# Interface mutations in a minibinder against a guanylate cyclase domain-containing protein

The target was a guanylate cyclase domain-containing protein from Methylomarinum sp. Ch1-1.

Target sequence: MTVTFEKRAVAFVDVLGFKALVNAADANNNRAPLAELITLLSEAIPSFDATVDKSVPVSQIPRHMYVSDCIILSAPITDPAYKHYNGLSIVVMRVIQLSHLLLRAGYLIRGGISVGKTRRRGQV

Starting binder sequence: MDLEEAARKFMRKMVALSEEASRARGRSMSKEERRKTNKRYVEEFLKALEEVVKEMGKFYKENPEFKPFPPAQLYKMVKEFKEFLKEFEKR

All structures and binding outcomes below were computed, not measured.

## The binder's loop and helix 1

In trial 1, L3Y+E65Y+F69L was predicted to perform worse than the working design, at that point the starting sequence. Binder L3 in helix 1 had rested on target S89, while in the binder's loop E65 had touched target H84 and F69 had covered target V52, I90 and M93. The variant could not be placed reliably. Leucine may have covered that hydrophobic patch less well, but its effect was not isolated.

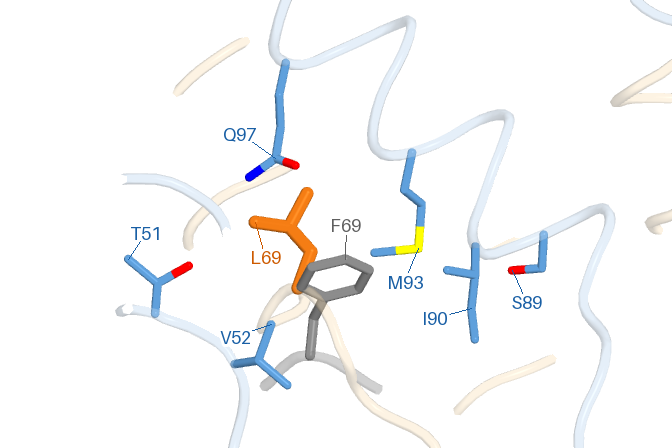
F69L is shown near target V52, I90 and M93, with the old side chain gray, the new one orange and target residues blue. Here and below, any dashes link polar atoms that lie close in one sampled model; the description keeps to bonds found in a majority of the models.

Trial 2 assessed S22E, whose predicted binding was on par with that of the working design. In helix 1, serine had only grazed target L16, whereas glutamate packed against it and formed a salt bridge with target R110. The cost of desolvating the charges may have offset the new contacts, and the mutation was not kept.

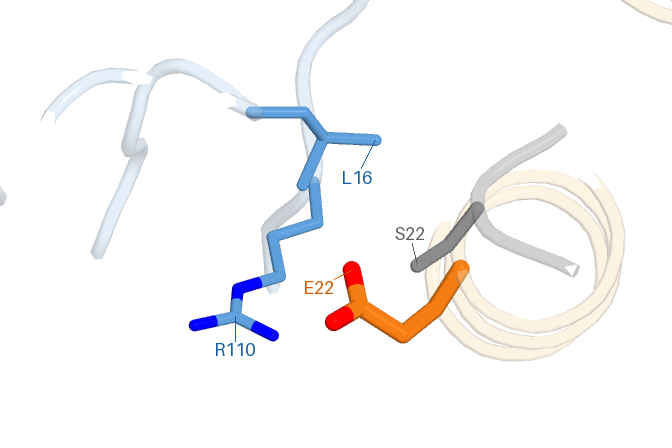
S22E is shown beside target L16 and R110.

In trial 3, L3Y+E87I was harmful to predicted binding. Isoleucine could not preserve the salt bridge from E87 in binder helix 3 to target R104, and tyrosine again added bulk beside target S89. No dependable pose emerged. The recurrence of L3Y cast suspicion on it, although it was never tried alone.

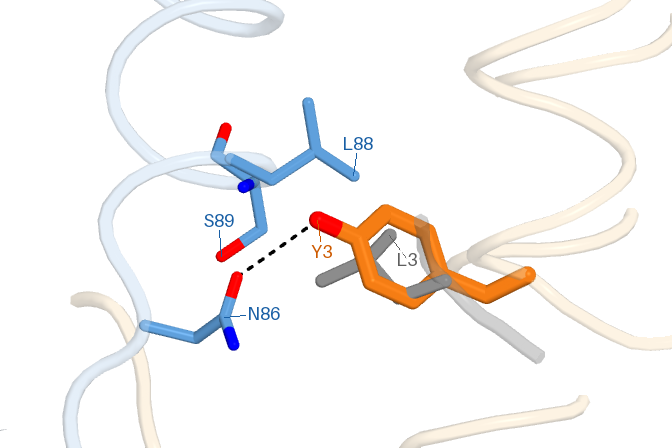
L3Y is shown with target N86, L88 and S89.

For A7Q+M14Y in trial 4, the prediction was favorable. In helix 1, Q7 kept alanine's contact with target L88 and added a hydrogen bond to target S89. Binder M14 had touched target V95 and I109, whereas Y14 lay across target V95, G111, G112 and I113. Glycines leave a strand's backbone accessible, which plausibly suited a flat ring, though either mutation could have supplied the gain. The salt bridge from binder E87 to target R104 disappeared, suggesting that it was dispensable. Both mutations were carried forward.

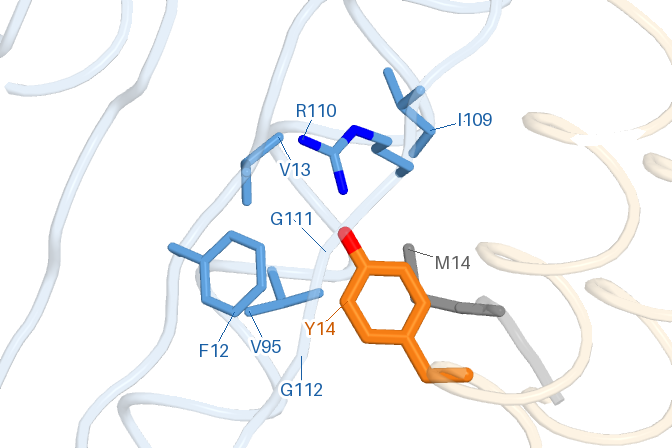
M14Y is shown against target V95 and the strand from I109 to G112.

## Around the target's 103–111 segment and neighboring surfaces

The N38H mutant of trial 5 looked like an improvement in the predictions. Asparagine in helix 2 had contacted only target L108. Histidine retained that contact, extended to target L103, G106 and Y107, and hydrogen-bonded to the backbone of L103. Its polar ring appeared to suit the place where the target's helix gives way to a loop and exposes backbone groups. N38H joined the working design.

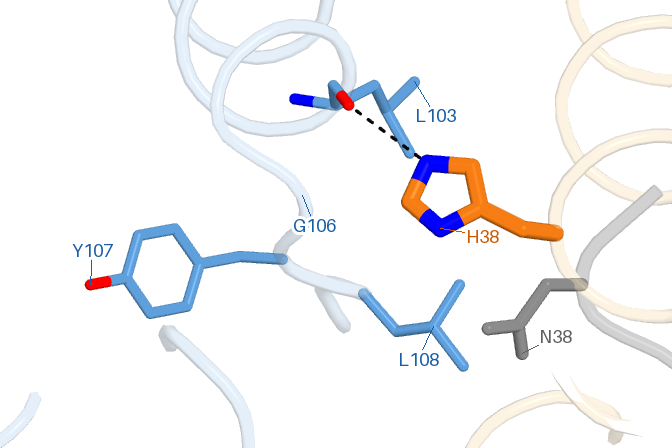
N38H is shown among target L103, G106, Y107 and L108.

In trial 6, R25F performed on par with the working design in the model. Arginine in helix 1 already lay against target L16, and phenylalanine reached target G17 as well. The ring may simply have replaced the packing of arginine's aliphatic stem. Binder R25 was retained.

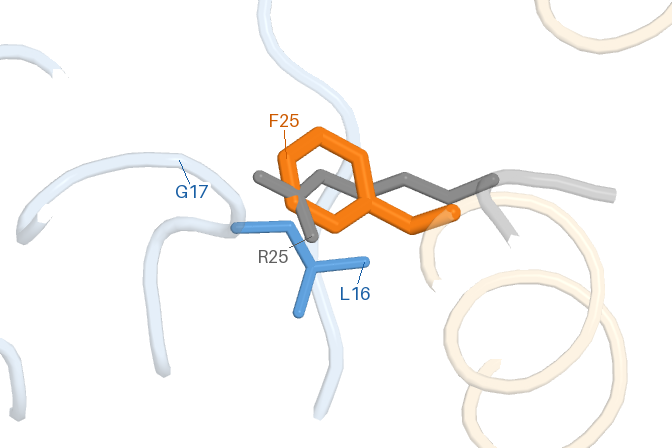
R25F is shown next to target L16 and G17.

Trial 7 assessed S18E+F59Y, and its predicted binding was far weaker than that of the working design. S18 in helix 1 had sat against target R110 and hydrogen-bonded to the backbone of target G111, while F59 in helix 2 had no persistent target contact. The variant's placement was uncertain. Glutamate was plausibly too long for a site so close to the target's backbone, although an effect of F59Y on the binder's fold could not be excluded.

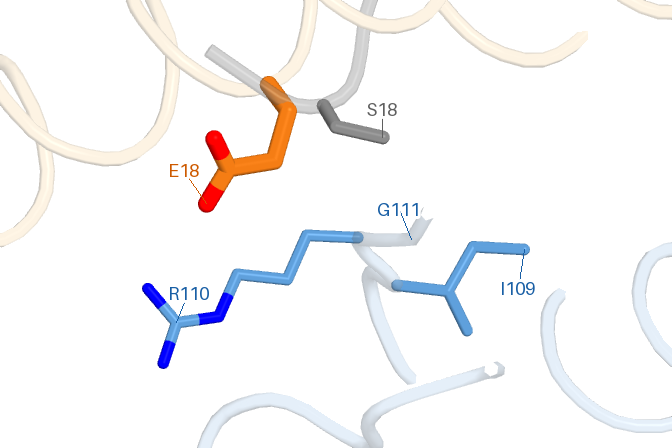
S18E is overlaid on the earlier design's pose beside target I109, R110 and G111.

In trial 8, F10E+R25L was very harmful to predicted binding. In helix 1, F10 had packed against target V92, I96 and I113, and R25 against target L16. The model found no reliable arrangement for the variant. Because binder position 25 had already tolerated a hydrophobic residue, the likelier cause was the charge that F10E brought to a nonpolar patch.

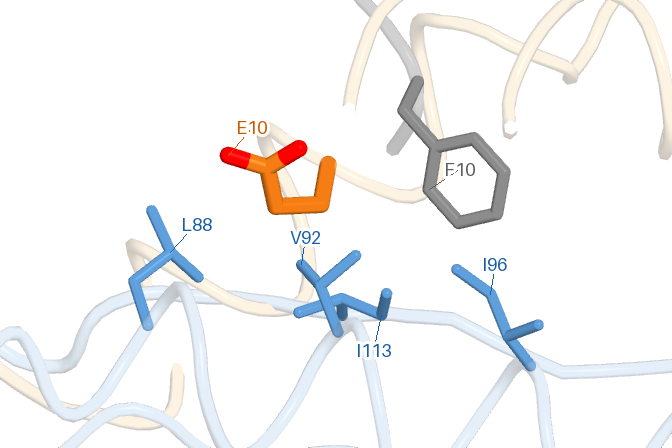
F10E is superimposed on the earlier design's pose near target L88, V92, I96 and I113.

For F10M+L49F+F84Y in trial 9, the prediction was strongly unfavorable. Binder M10 kept only target I96 from the patch that phenylalanine had covered. F49 in helix 2 touched target I96 as leucine had, and Y84 in helix 3 held target R104 but lost L103. A new hydrogen bond from binder E80 to target H100 apparently did not compensate for the thinner hydrophobic packing, though no single mutation could be blamed.

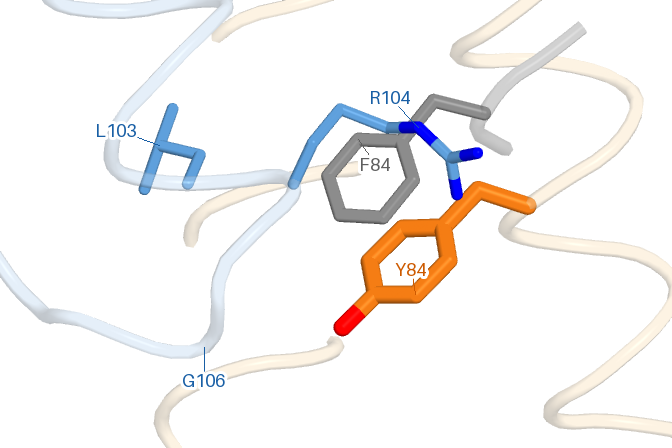
F84Y is shown with target L103, R104 and G106.

The L3N+A21E+Y41F mutant of trial 10 looked like a large step backward in the predictions. In helix 1, position 3 still only brushed target S89, and position 21 still met target L108, now with a charge beside that nonpolar residue. In helix 2, F41 stayed on target L103 and I109 but lost tyrosine's contact with target L108 and its hydrogen bond to the I109 backbone. The missing hydroxyl was a plausible cause, but it was not tested separately.

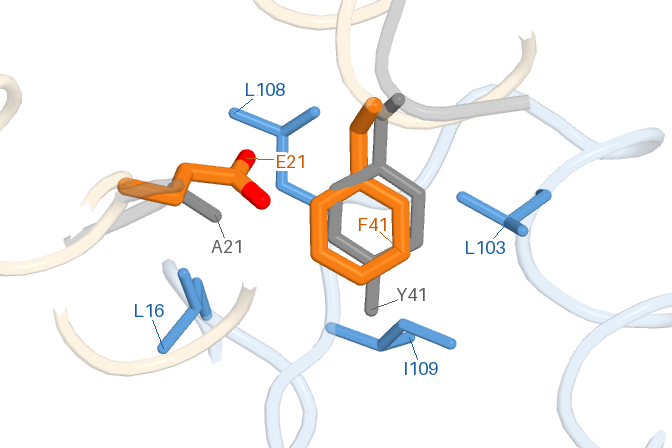
Y41F and A21E are shown with target L16, L103, L108 and I109.

In trial 11, S18K+F45E was predicted to perform far worse than the working design. Lysine replaced the serine bonded to the backbone of target G111, putting a positive charge near target R110. Glutamate replaced a helix 2 ring that had lain on target I96 and S99. No trustworthy pose was obtained, and either mutation could have been responsible. Both charges had now fared badly at binder position 18, consistent with a size limit there.

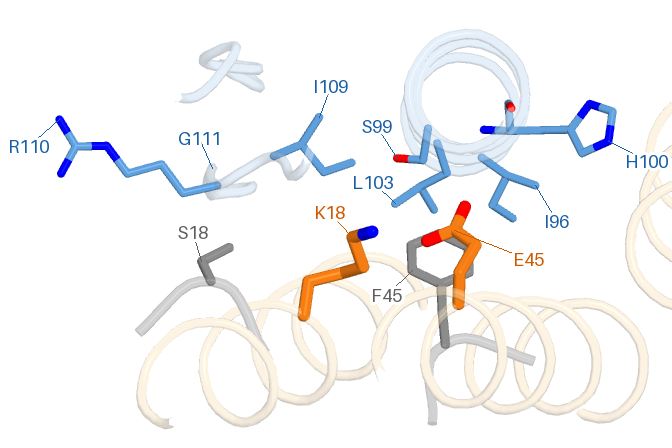
S18K and F45E are overlaid on the earlier design's pose near target I96, S99, R110 and G111.

## The binder's loop and adjoining helices

Trial 12 assessed L49A+K67P+F69Y, whose predicted binding was stronger than that of the working design. A49 in helix 2 still reached target I96, and P67 in the loop, like lysine before it, made only glancing contacts around target D53 and V56. Binder Y69 kept target M93 but shifted from S89 and I90 to target T51 and V52. Elsewhere, binder H38 traded some packing for a hydrogen bond to the backbone of target Y107, and binder F45 and L46 gained target L103 and H100, respectively. Proline may have stiffened the loop while alanine let helix 2 settle differently, but the contributions were not separable. All three mutations were carried forward.

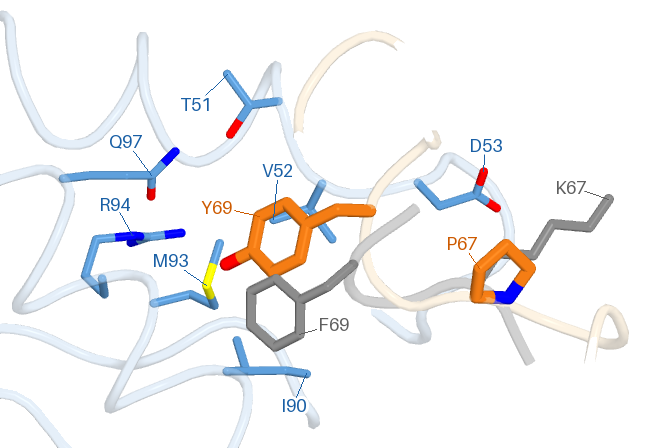
F69Y and K67P are shown near target T51, V52, D53, I90 and M93.

In trial 13, L74V was inconsequential for predicted binding. By then this helix 3 leucine only skimmed target M93, and the shorter valine made no consistent target contact. There was apparently little to lose, and the mutation was not adopted.

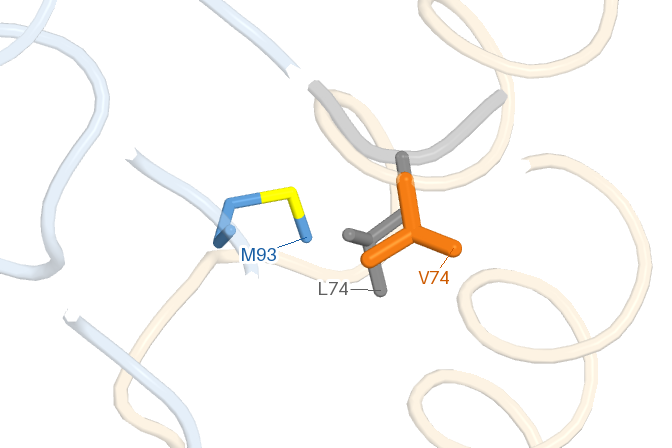
L74V is shown beside target M93.

For F66Y in trial 14, the prediction was essentially no effect. The loop phenylalanine had packed against target H84 and Y85, whereas tyrosine lightly touched target S55, Y82 and H84. Close packing at this edge therefore seemed to matter little. Binder F66 stayed.

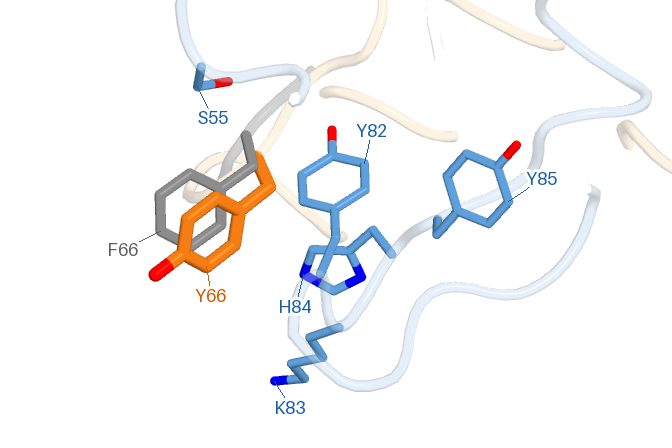
F66Y is shown with target S55, Y82, H84 and Y85.

## Contacts along helices 1 and 3

The Q7Y+F10L+V15Q mutant of trial 15 looked like a major step backward in the model. In helix 1, Q7 had hydrogen-bonded to target S89, F10 had covered target V92, V95, I96 and I113, and V15 had scarcely reached target G111 and G112. The variant had no well-defined placement. Every replacement of binder F10 had now accompanied a large predicted loss, suggesting a need for its ring, although other mutations were always present.

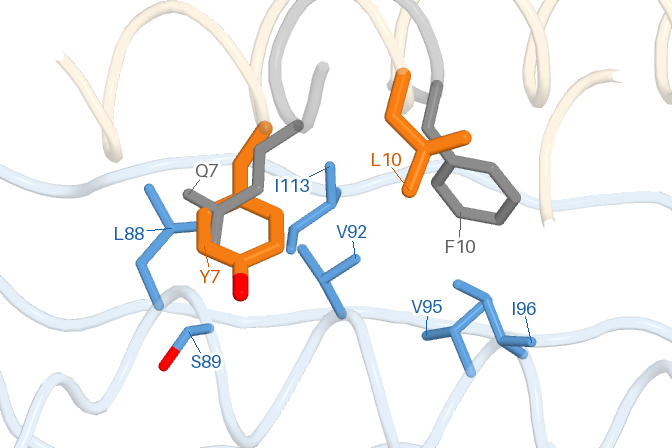
F10L and Q7Y are shown with target S89, V92, V95, I96 and I113.

In trial 16, A21K was predicted to perform on par with the working design. Alanine in helix 1 had made marginal contact with target L16 and I109, and lysine packed more fully on L16. Binder Y60 gained a hydrogen bond to the backbone of target H84, while binder H38 lost its bond to target L103. These changes may have canceled out, and alanine was retained.

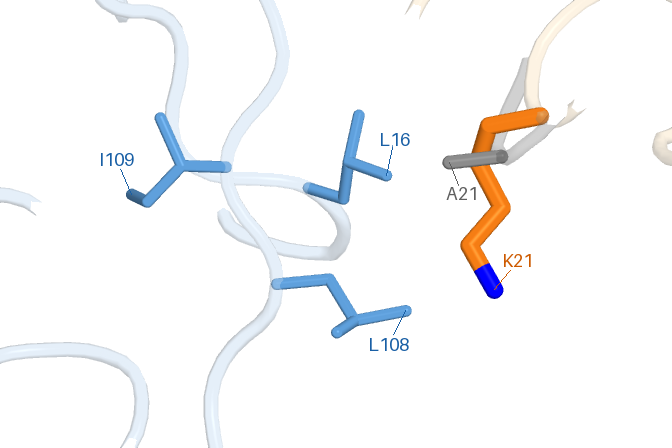
A21K is shown near target L16, L108 and I109.

Trial 17 assessed Q73N, and its predicted binding was about the same as that of the working design. The shorter amide in helix 3 kept glutamine's contact with target T51 and added a hydrogen bond to its backbone. That bond may merely have replaced one to water, and the mutation was not kept.

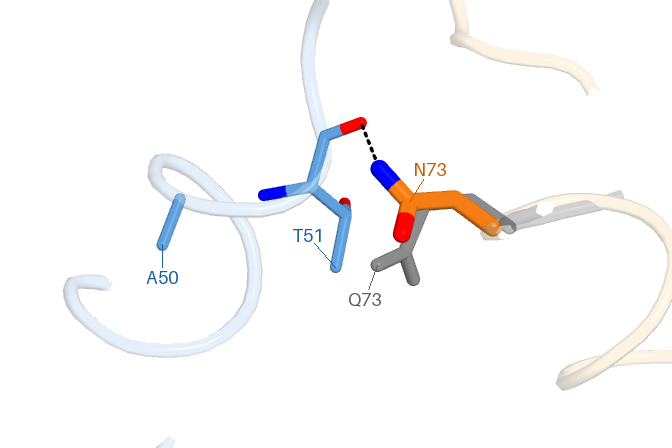
Q73N is shown beside target A50 and T51.

## The interface as a whole

The best design overall came from trial 12 and carried A7Q+M14Y+N38H+L49A+K67P+F69Y. Its predicted binding was far better than that of the starting design, and its interface was modelled with confidence.

Final binder sequence: MDLEEAQRKFMRKYVALSEEASRARGRSMSKEERRKTHKRYVEEFLKAAEEVVKEMGKFYKENPEFPPYPPAQLYKMVKEFKEFLKEFEKR

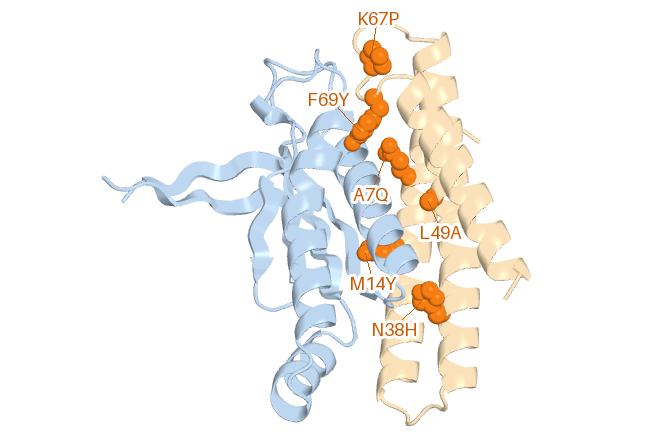
The final complex is shown with the target pale blue, the binder pale orange and the side chains that differ from the start as orange spheres.

The predictions favored a binder that covered the nonpolar face of the target's helix from V92 to L103 and hydrogen-bonded to the backbone just beyond it. In binder helix 1, this meant phenylalanine at position 10 on the hydrophobic patch, tyrosine at 14 over the target's glycines, a small polar serine at 18, and glutamine at 7 within reach of target S89. In helix 2, it meant rings capable of hydrogen bonding at 38 and 41, and a nonpolar ring at 45. Only histidine at 38 was shown to help on its own; the other preferences were inferred from combined mutations.

The predictions also favored a small residue at binder position 49 together with proline at 67 and tyrosine at 69. Binder P68 held a backbone hydrogen bond to target D53, and binder M77, F81 and F84 extended the nonpolar cover along the target's helix.

The disfavored variants included those with charges at binder positions 10 or 45, nonaromatic residues at 10, long charged side chains at 18, no hydroxyl at 41, or tyrosine at 3. The mutations tried at peripheral positions 21, 22, 25, 66, 73 and 74 brought no predicted gain, even when they added a salt bridge or a hydrogen bond.